User: The target is a YgaB family protein from Bacillus alveayuensis.

Target sequence: MQSRFDQLVREQLATMEKLLFIQGEMERCQQLQTLLQDDEMIQEVESQISEMRQQLHNIQKTFERQTEEVIKTYQLEHI

Starting binder sequence: MLKRYKKLVKKRIKLFAKYYKISPAVEEEFQKKASEIIKEAEKLLAKAEGDEEKEEEIKRELFKALKGLFKEFAEEIKKRRKKRKKKKKKKKKK

Computed backbone of the complex, before any changes:
Amino acid sequence: MQSRFDQLVREQLATMEKLLFIQGEMERCQQLQTLLQDDEMIQEVESQISEMRQQLHNIQKTFERQTEEVIKTYQLEHI
Amino acid sequence: MLKRYKKLVKKRIKLFAKYYKISPAVEEEFQKKASEIIKEAEKLLAKAEGDEEKEEEIKRELFKALKGLFKEFAEEIKKRRKKRKKKKKKKKKK
Repeated sequence: MQSRFDQLVREQLATMEKLLFIQGEMERCQQLQTLLQDDEMIQEVESQISEMRQQLHNIQKTFERQTEEVIKTYQLEHI
Repeated sequence: MLKRYKKLVKKRIKLFAKYYKISPAVEEEFQKKASEIIKEAEKLLAKAEGDEEKEEEIKRELFKALKGLFKEFAEEIKKRRKKRKKKKKKKKKK
């Protein structure tokens, strides 16, 4: 199994799965928030949503970094 | 809902095609397949109307479909790499 290319592609697929998970969690929180009437609960859920937005940004940066690593691996094998 | 995801998927296919020298026709084929998979998932998510169990199942199927597509794309990249290695061996012998 063990080409570096295959390994990096698998890692990137795992990053994509994490992105879907966090995106789904954030959207469920947004839906829940529309049902809340208590200001303190609304603020708590908003804080969780903000935290998940930051996680999504970080995951996007990780995905972009992984793309560069896969491309670098191809270039090395080409030479 | 899937705008962020769609953007990342399209960018990945484009960059891989550029740097692995995949023909524009093959790249377009994979871009169309990815777009269709994501569009179908968007339709199903809209129909789910916030049903968490349905949404989780749709997301699992979306990931499974895209995972398969990216494996196909990776195999296309490996095939092109093999052809290039064979070409180099022929040149060296001559």

Every structure and binding outcome here is computed, not measured.

The binder's Lys67 only grazes the target's Leu13. What does K67S do to predicted affinity?

Advisor: It lowers it, and the starting design remains the incumbent. The mutant has no reliable pose, and so faint an original contact does little to explain why.

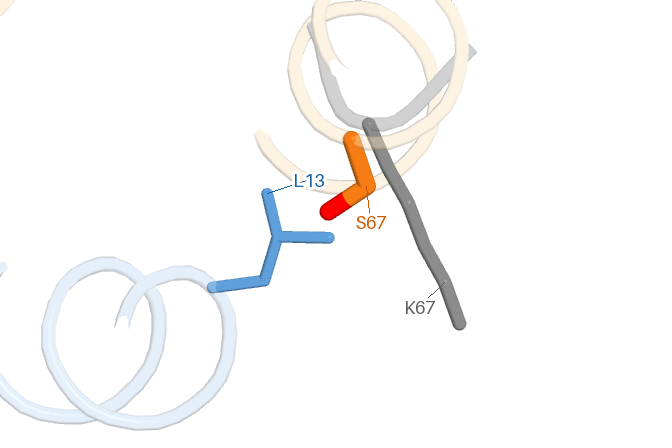
K67S near target Leu13, overlaid on the incumbent's pose, with the old side chain gray, the new one orange and target residues blue. The close-ups each come from a single predicted structure, whose polar contacts are dashed; the text goes by what most predictions agree on, which may be fewer bonds.

User: Binder Leu8 rests against target Gln60 and Phe63, and binder Phe16 against target Thr67 and Val70. Should I expect L8W with F16K to boost binding?

Advisor: No, expect a decline. The mutant cannot be placed with confidence. Tryptophan may crowd its site, and lysine puts a charge against a largely nonpolar patch, but their effects cannot be separated.

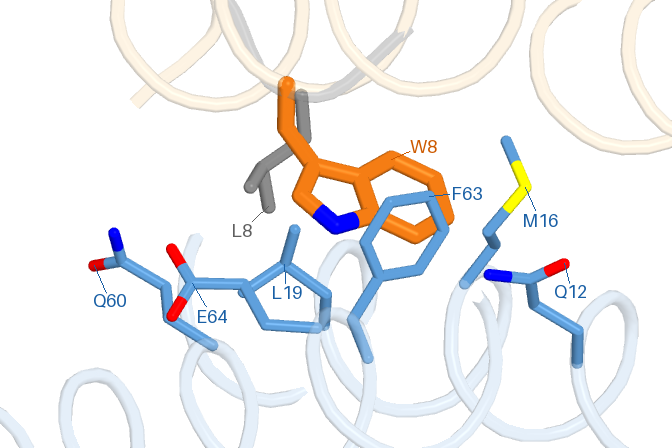
L8W overlaid on the incumbent's pose, with target Gln12, Met16, Leu19, Gln60, Phe63 and Glu64.

User: Binder Leu15 brushes target Thr67 and Ile71, while binder Arg81 brushes target Glu77. Is predicted binding up, down or flat after L15A with R81Q?

Advisor: Down, with no dependable pose. Alanine offers less hydrophobic surface, and glutamine gives up a positive charge near an acidic residue. Either could matter, though both original contacts are marginal.

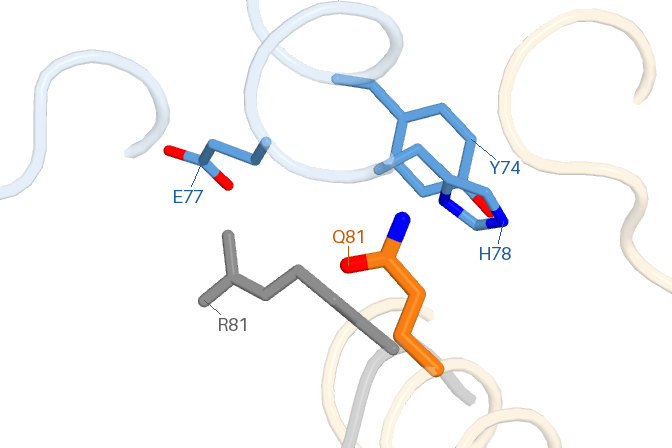
R81Q overlaid on the incumbent's pose, with target Tyr74, Glu77 and His78.

User: Binder Arg4 hydrogen-bonds to target Gln23 and Gln60 and lies against Leu56 and Gln60. Will the target be bound less tightly after R4K?

Advisor: Yes, less tightly, by prediction, and the binding mode becomes uncertain. Lysine keeps the charge, so what is missing is probably arginine's reach and its broad, hydrogen-bonding guanidinium group.

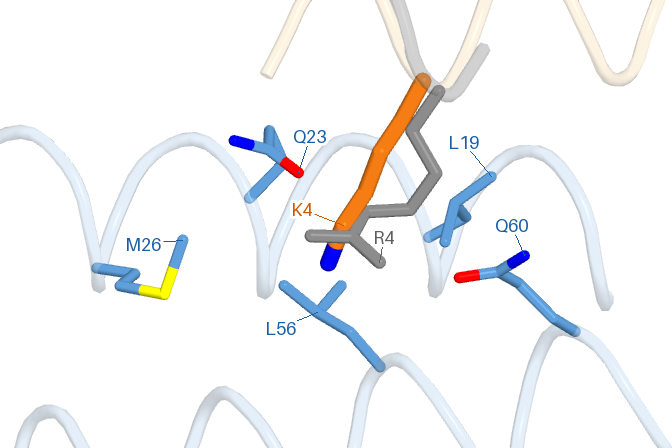
R4K overlaid on the incumbent's pose, with target Leu19, Gln23, Met26, Leu56 and Gln60.

User: Binder Arg12 hydrogen-bonds to target Gln12 and leans on target Phe63, while binder Gly50 sits in a loop with no lasting target contact. Would R12G with G50A be worth keeping?

Advisor: No, modelled binding declines, and no convincing pose emerges. Glycine removes the contacting side chain and tends to loosen a helix, which makes it the likelier cause, though alanine could also strain the loop.

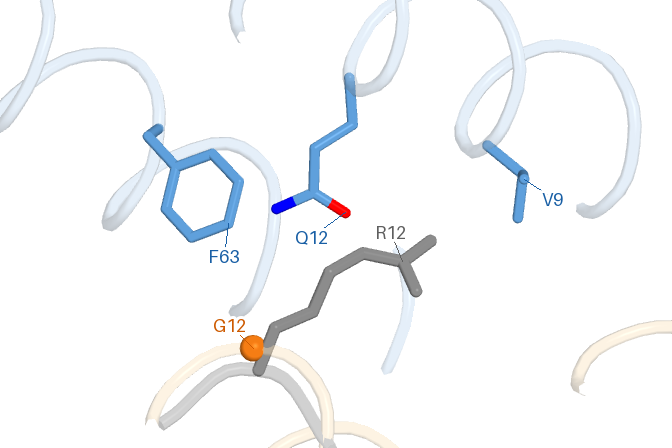
R12G overlaid on the incumbent's pose, with target Val9, Gln12 and Phe63.

User: Met1, at the binder's tip, lies against target Glu27. Does M1Y improve recognition of the target?

Advisor: No, predicted recognition worsens. The mutant's placement is unreliable, perhaps because a bulky, rigid ring fits poorly against this polar stretch of the target.

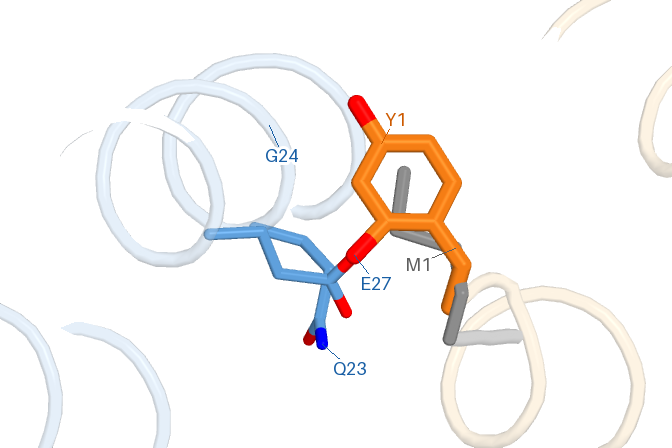
M1Y with target Gln23, Gly24 and Glu27.

User: Back to binder Leu15 and its light touch on target Thr67 and Ile71. What does L15S alone do to affinity?

Advisor: It lowers the predicted affinity and leaves no trustworthy pose. Both mutants with a small residue here fall behind, suggesting that leucine supplies useful hydrophobic cover or supports the binder's first helix.

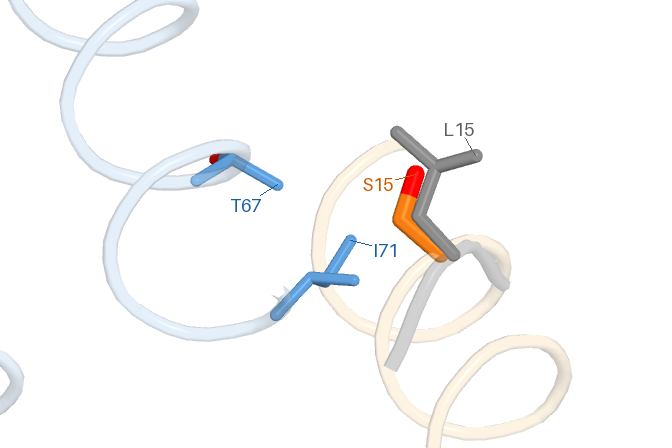
L15S overlaid on the incumbent's pose, with target Thr67 and Ile71.

User: Should I expect a boost from L8F, where the binder's leucine meets target Gln60 and Phe63?

Advisor: No, a decline is likely, and the starting design is still the incumbent. As with the tryptophan mutant, the pose is uncertain. The space beside target Phe63 may be too tight for an aromatic ring.

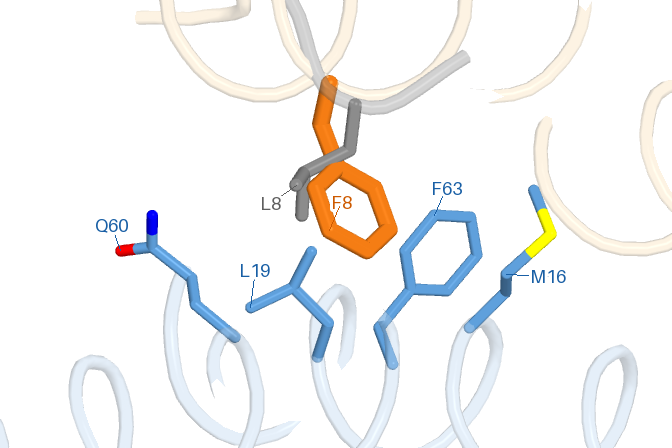
L8F overlaid on the incumbent's pose, with target Met16, Leu19, Gln60 and Phe63.

User: The binder's own Phe63, on its third helix, sits against target Glu17 and Leu20. Up, down or flat after F63L?

Advisor: Up, in the prediction, and this mutant becomes the incumbent. Binder Leu63 keeps both contacts and also reaches target Met16. Elsewhere, binder Tyr20 gains a hydrogen bond to the backbone of target Gln75, and binder Glu52 forms a salt bridge with target Arg28, while binder Phe16 loses touch with target Thr67. The smaller, more flexible side chain probably lets the helices settle together better.

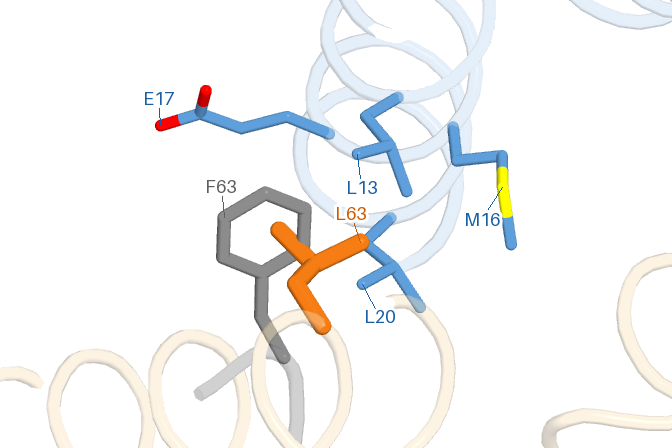
F63L with target Leu13, Met16, Glu17 and Leu20.

User: In this incumbent, binder Met1 only skims target Gln23 and Glu27. Will the target be bound less tightly after M1S?

Advisor: No, it is predicted to be bound far more tightly, so M1S joins F63L in the incumbent. Binder Ser1 makes a backbone hydrogen bond to target Glu27, and binder Arg81 now rests on target Ile79. A small residue may let the chain's end approach the glutamate more closely than methionine or tyrosine allows.

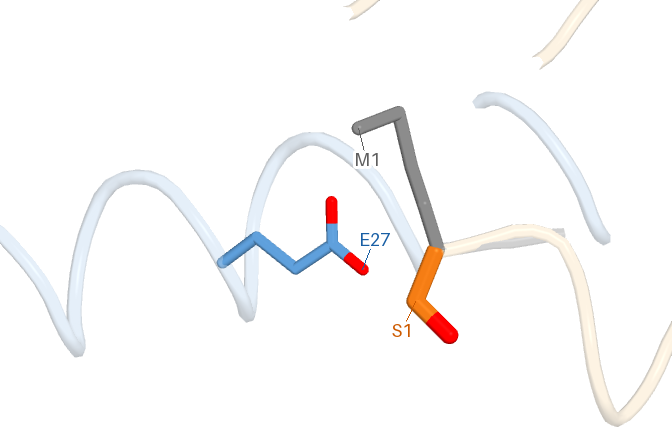
M1S with target Glu27.

User: Binder Arg4 now hydrogen-bonds to target Gln23 and lies along Leu56. Would R4I be worth keeping?

Advisor: No, computed binding declines. Binder Ile4 contacts target Leu19 and Gln60 instead, and new backbone hydrogen bonds link binder Ser1 to target Gln23 and binder Lys85 to target Ile79. These gains apparently cannot replace arginine's long reach and hydrogen bonding, which lysine also seems unable to match.

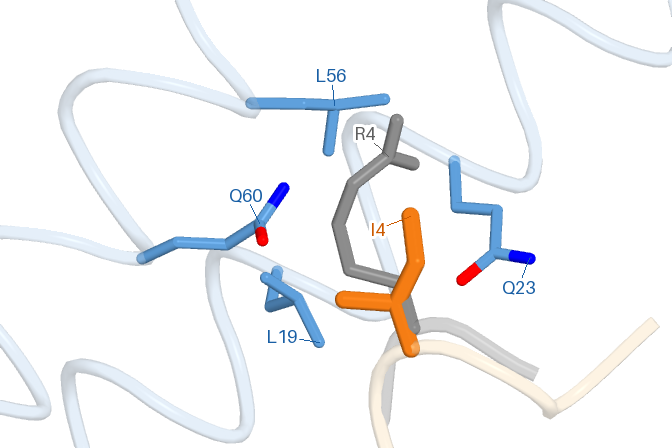
R4I with target Leu19, Gln23, Leu56 and Gln60.

User: Binder Tyr20 hydrogen-bonds to the backbone of target Ile71 and Gln75 and nestles against Tyr74 and Gln75. Does Y20H improve recognition?

Advisor: No, predicted recognition worsens sharply, and no firm pose remains. Histidine is shorter, so it probably cannot reach the backbone as tyrosine's hydroxyl does, and it offers less surface for packing.

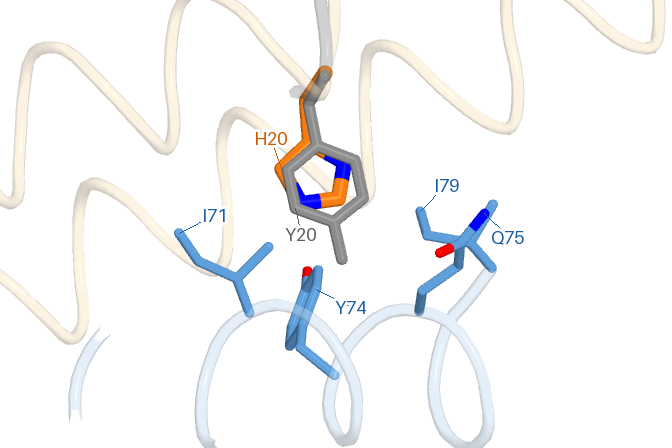
Y20H overlaid on the incumbent's pose, with target Ile71, Tyr74, Gln75 and Ile79.

User: With F63L and M1S in place, binder Leu8 touches target Gln60, Phe63 and Glu64. What does L8F do to affinity here?

Advisor: It lowers the predicted affinity greatly, again without a credible pose. The same mutation loses in two backgrounds, which strengthens the inference that this site suits leucine's size and shape better than a ring.

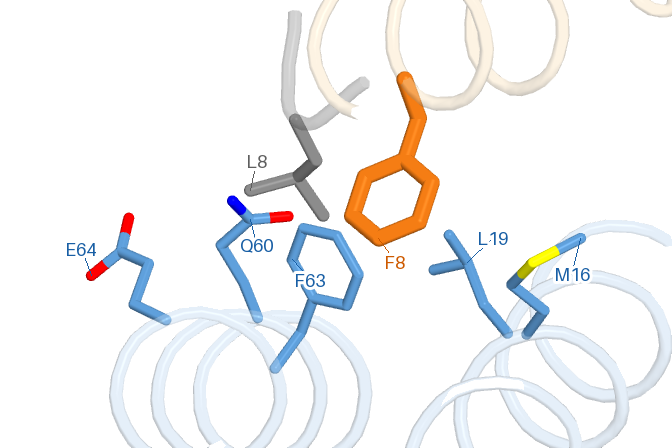
L8F with target Met16, Leu19, Gln60, Phe63 and Glu64.

User: Binder Tyr5 lies across target Met16, Leu19 and Leu20, and binder Lys67 now rests on target Leu13. Should I expect Y5F with K67S to boost binding?

Advisor: Yes, a boost is likely, and both mutations enter the incumbent. Binder Phe5 and Ser67 keep the same partners, although binder Glu55 loses a salt bridge with target Arg28 and binder Leu66 loses contact with target Met16. The contacts therefore don't explain the gain. Removing a hydroxyl from a hydrophobic patch could help, and K67S alone hurts the starting design, but the background has changed, so neither mutation can take the credit.

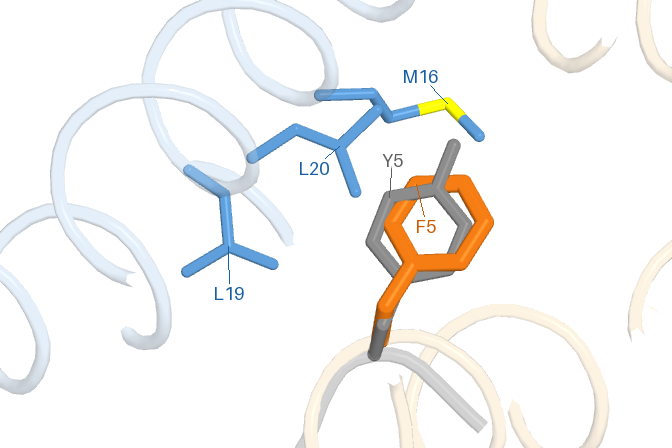
Y5F with target Met16, Leu19 and Leu20.

User: Binder Arg4 still engages target Gln23 and Leu56, and binder Arg12 hydrogen-bonds to target Gln12 while lying over target Phe63 and Thr67. Up, down or flat after R4K with R12T?

Advisor: Far down, by prediction, with no settled pose. R4K already hurts the starting design by itself. Threonine is probably too short to reach target Gln12 and is less suited to a helix, but its share of the loss is unknown.

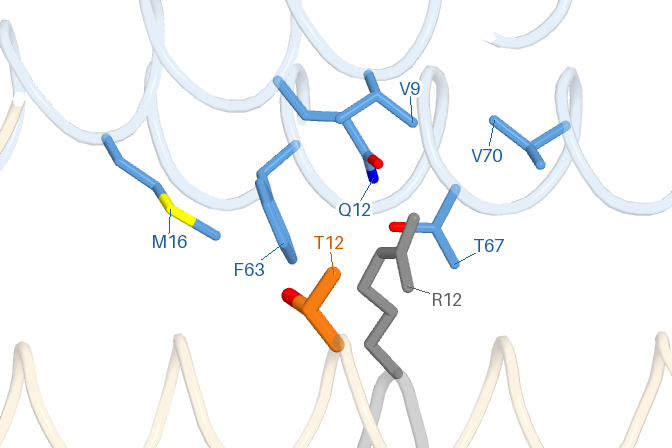
R12T with target Val9, Gln12, Met16, Phe63, Thr67 and Val70.

User: Binder Arg12 has those same contacts, and binder Glu52 forms a salt bridge with target Arg28. Will the target be bound less tightly after R12S with E52L?

Advisor: Yes, far less tightly in the model, so the incumbent stands. Binder Ser12 keeps only target Phe63, and binder Leu52 touches target Arg28 without pairing with its charge. Binder Tyr20 loses both its backbone hydrogen bonds and its packing on target Gln75. Binder Phe16 and Tyr20 now meet the target's Phe5, and binder Val9 meets target Met16. This suggests that the first helix shifts when polar anchors are removed, though either mutation could be responsible.

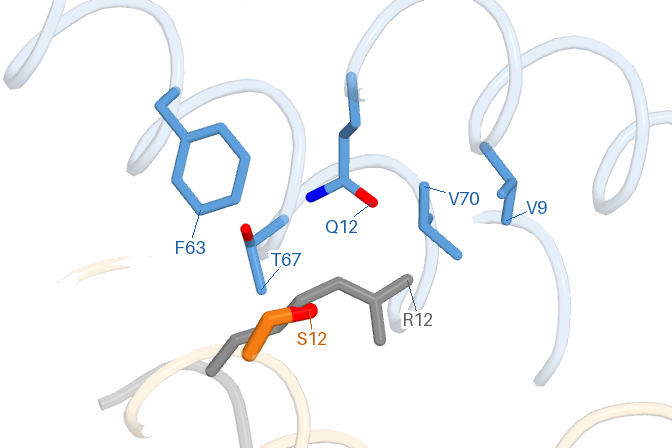
R12S with target Val9, Gln12, Phe63, Thr67 and Val70.

User: Which design comes out best overall?

Advisor: The incumbent carrying M1S, Y5F, F63L and K67S. It is predicted to bind far better than the starting design, with a confidently modelled interface.

Final binder sequence: SLKRFKKLVKKRIKLFAKYYKISPAVEEEFQKKASEIIKEAEKLLAKAEGDEEKEEEIKRELLKALSGLFKEFAEEIKKRRKKRKKKKKKKKKK

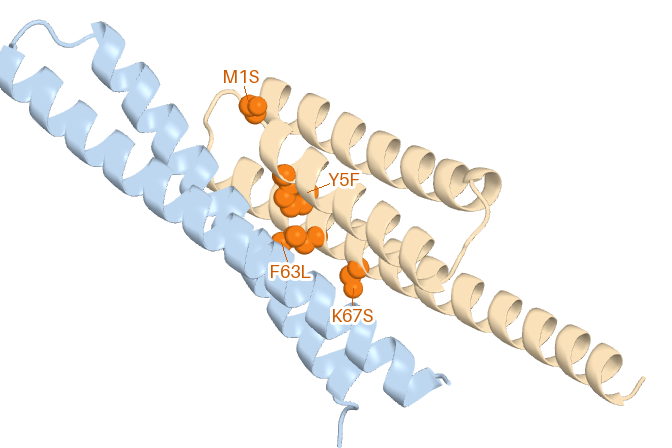
The final complex, with the target pale blue, the binder pale orange and side chains that differ from the start as orange spheres.

User: What does this target want from a binder?

Advisor: The predictions favor well-fitted hydrophobic side chains along the target's helices. On the binder's first helix, Phe5 covers target Met16, Leu19 and Leu20, Leu8 meets target Gln60 and Phe63, and Leu15, Phe16 and Tyr19 line the stretch formed by target Thr67, Val70 and Ile71. From the binder's third helix, Leu62, Leu63 and Phe70 close around target Met16 and Leu20, with leucine preferred to phenylalanine at binder position 63.

They also favor long polar side chains around that core. Binder Arg4 reaches target Gln23, binder Arg12 reaches target Gln12, and binder Tyr20 bonds to the target backbone at Ile71 and Gln75. Binder Lys11 and Glu52 pair with target Glu64 and Arg28, respectively. At the binder's tip, a small serine is favored beside target Glu27.

In the binder, the predictions argue against aromatic rings at positions 1 and 8, a small residue at 15, histidine at 20, and lysine or isoleucine at 4. Shortening Arg12, putting a charge at 16 and removing the charge at 52 also look risky, although those mutations appear only in combination with others.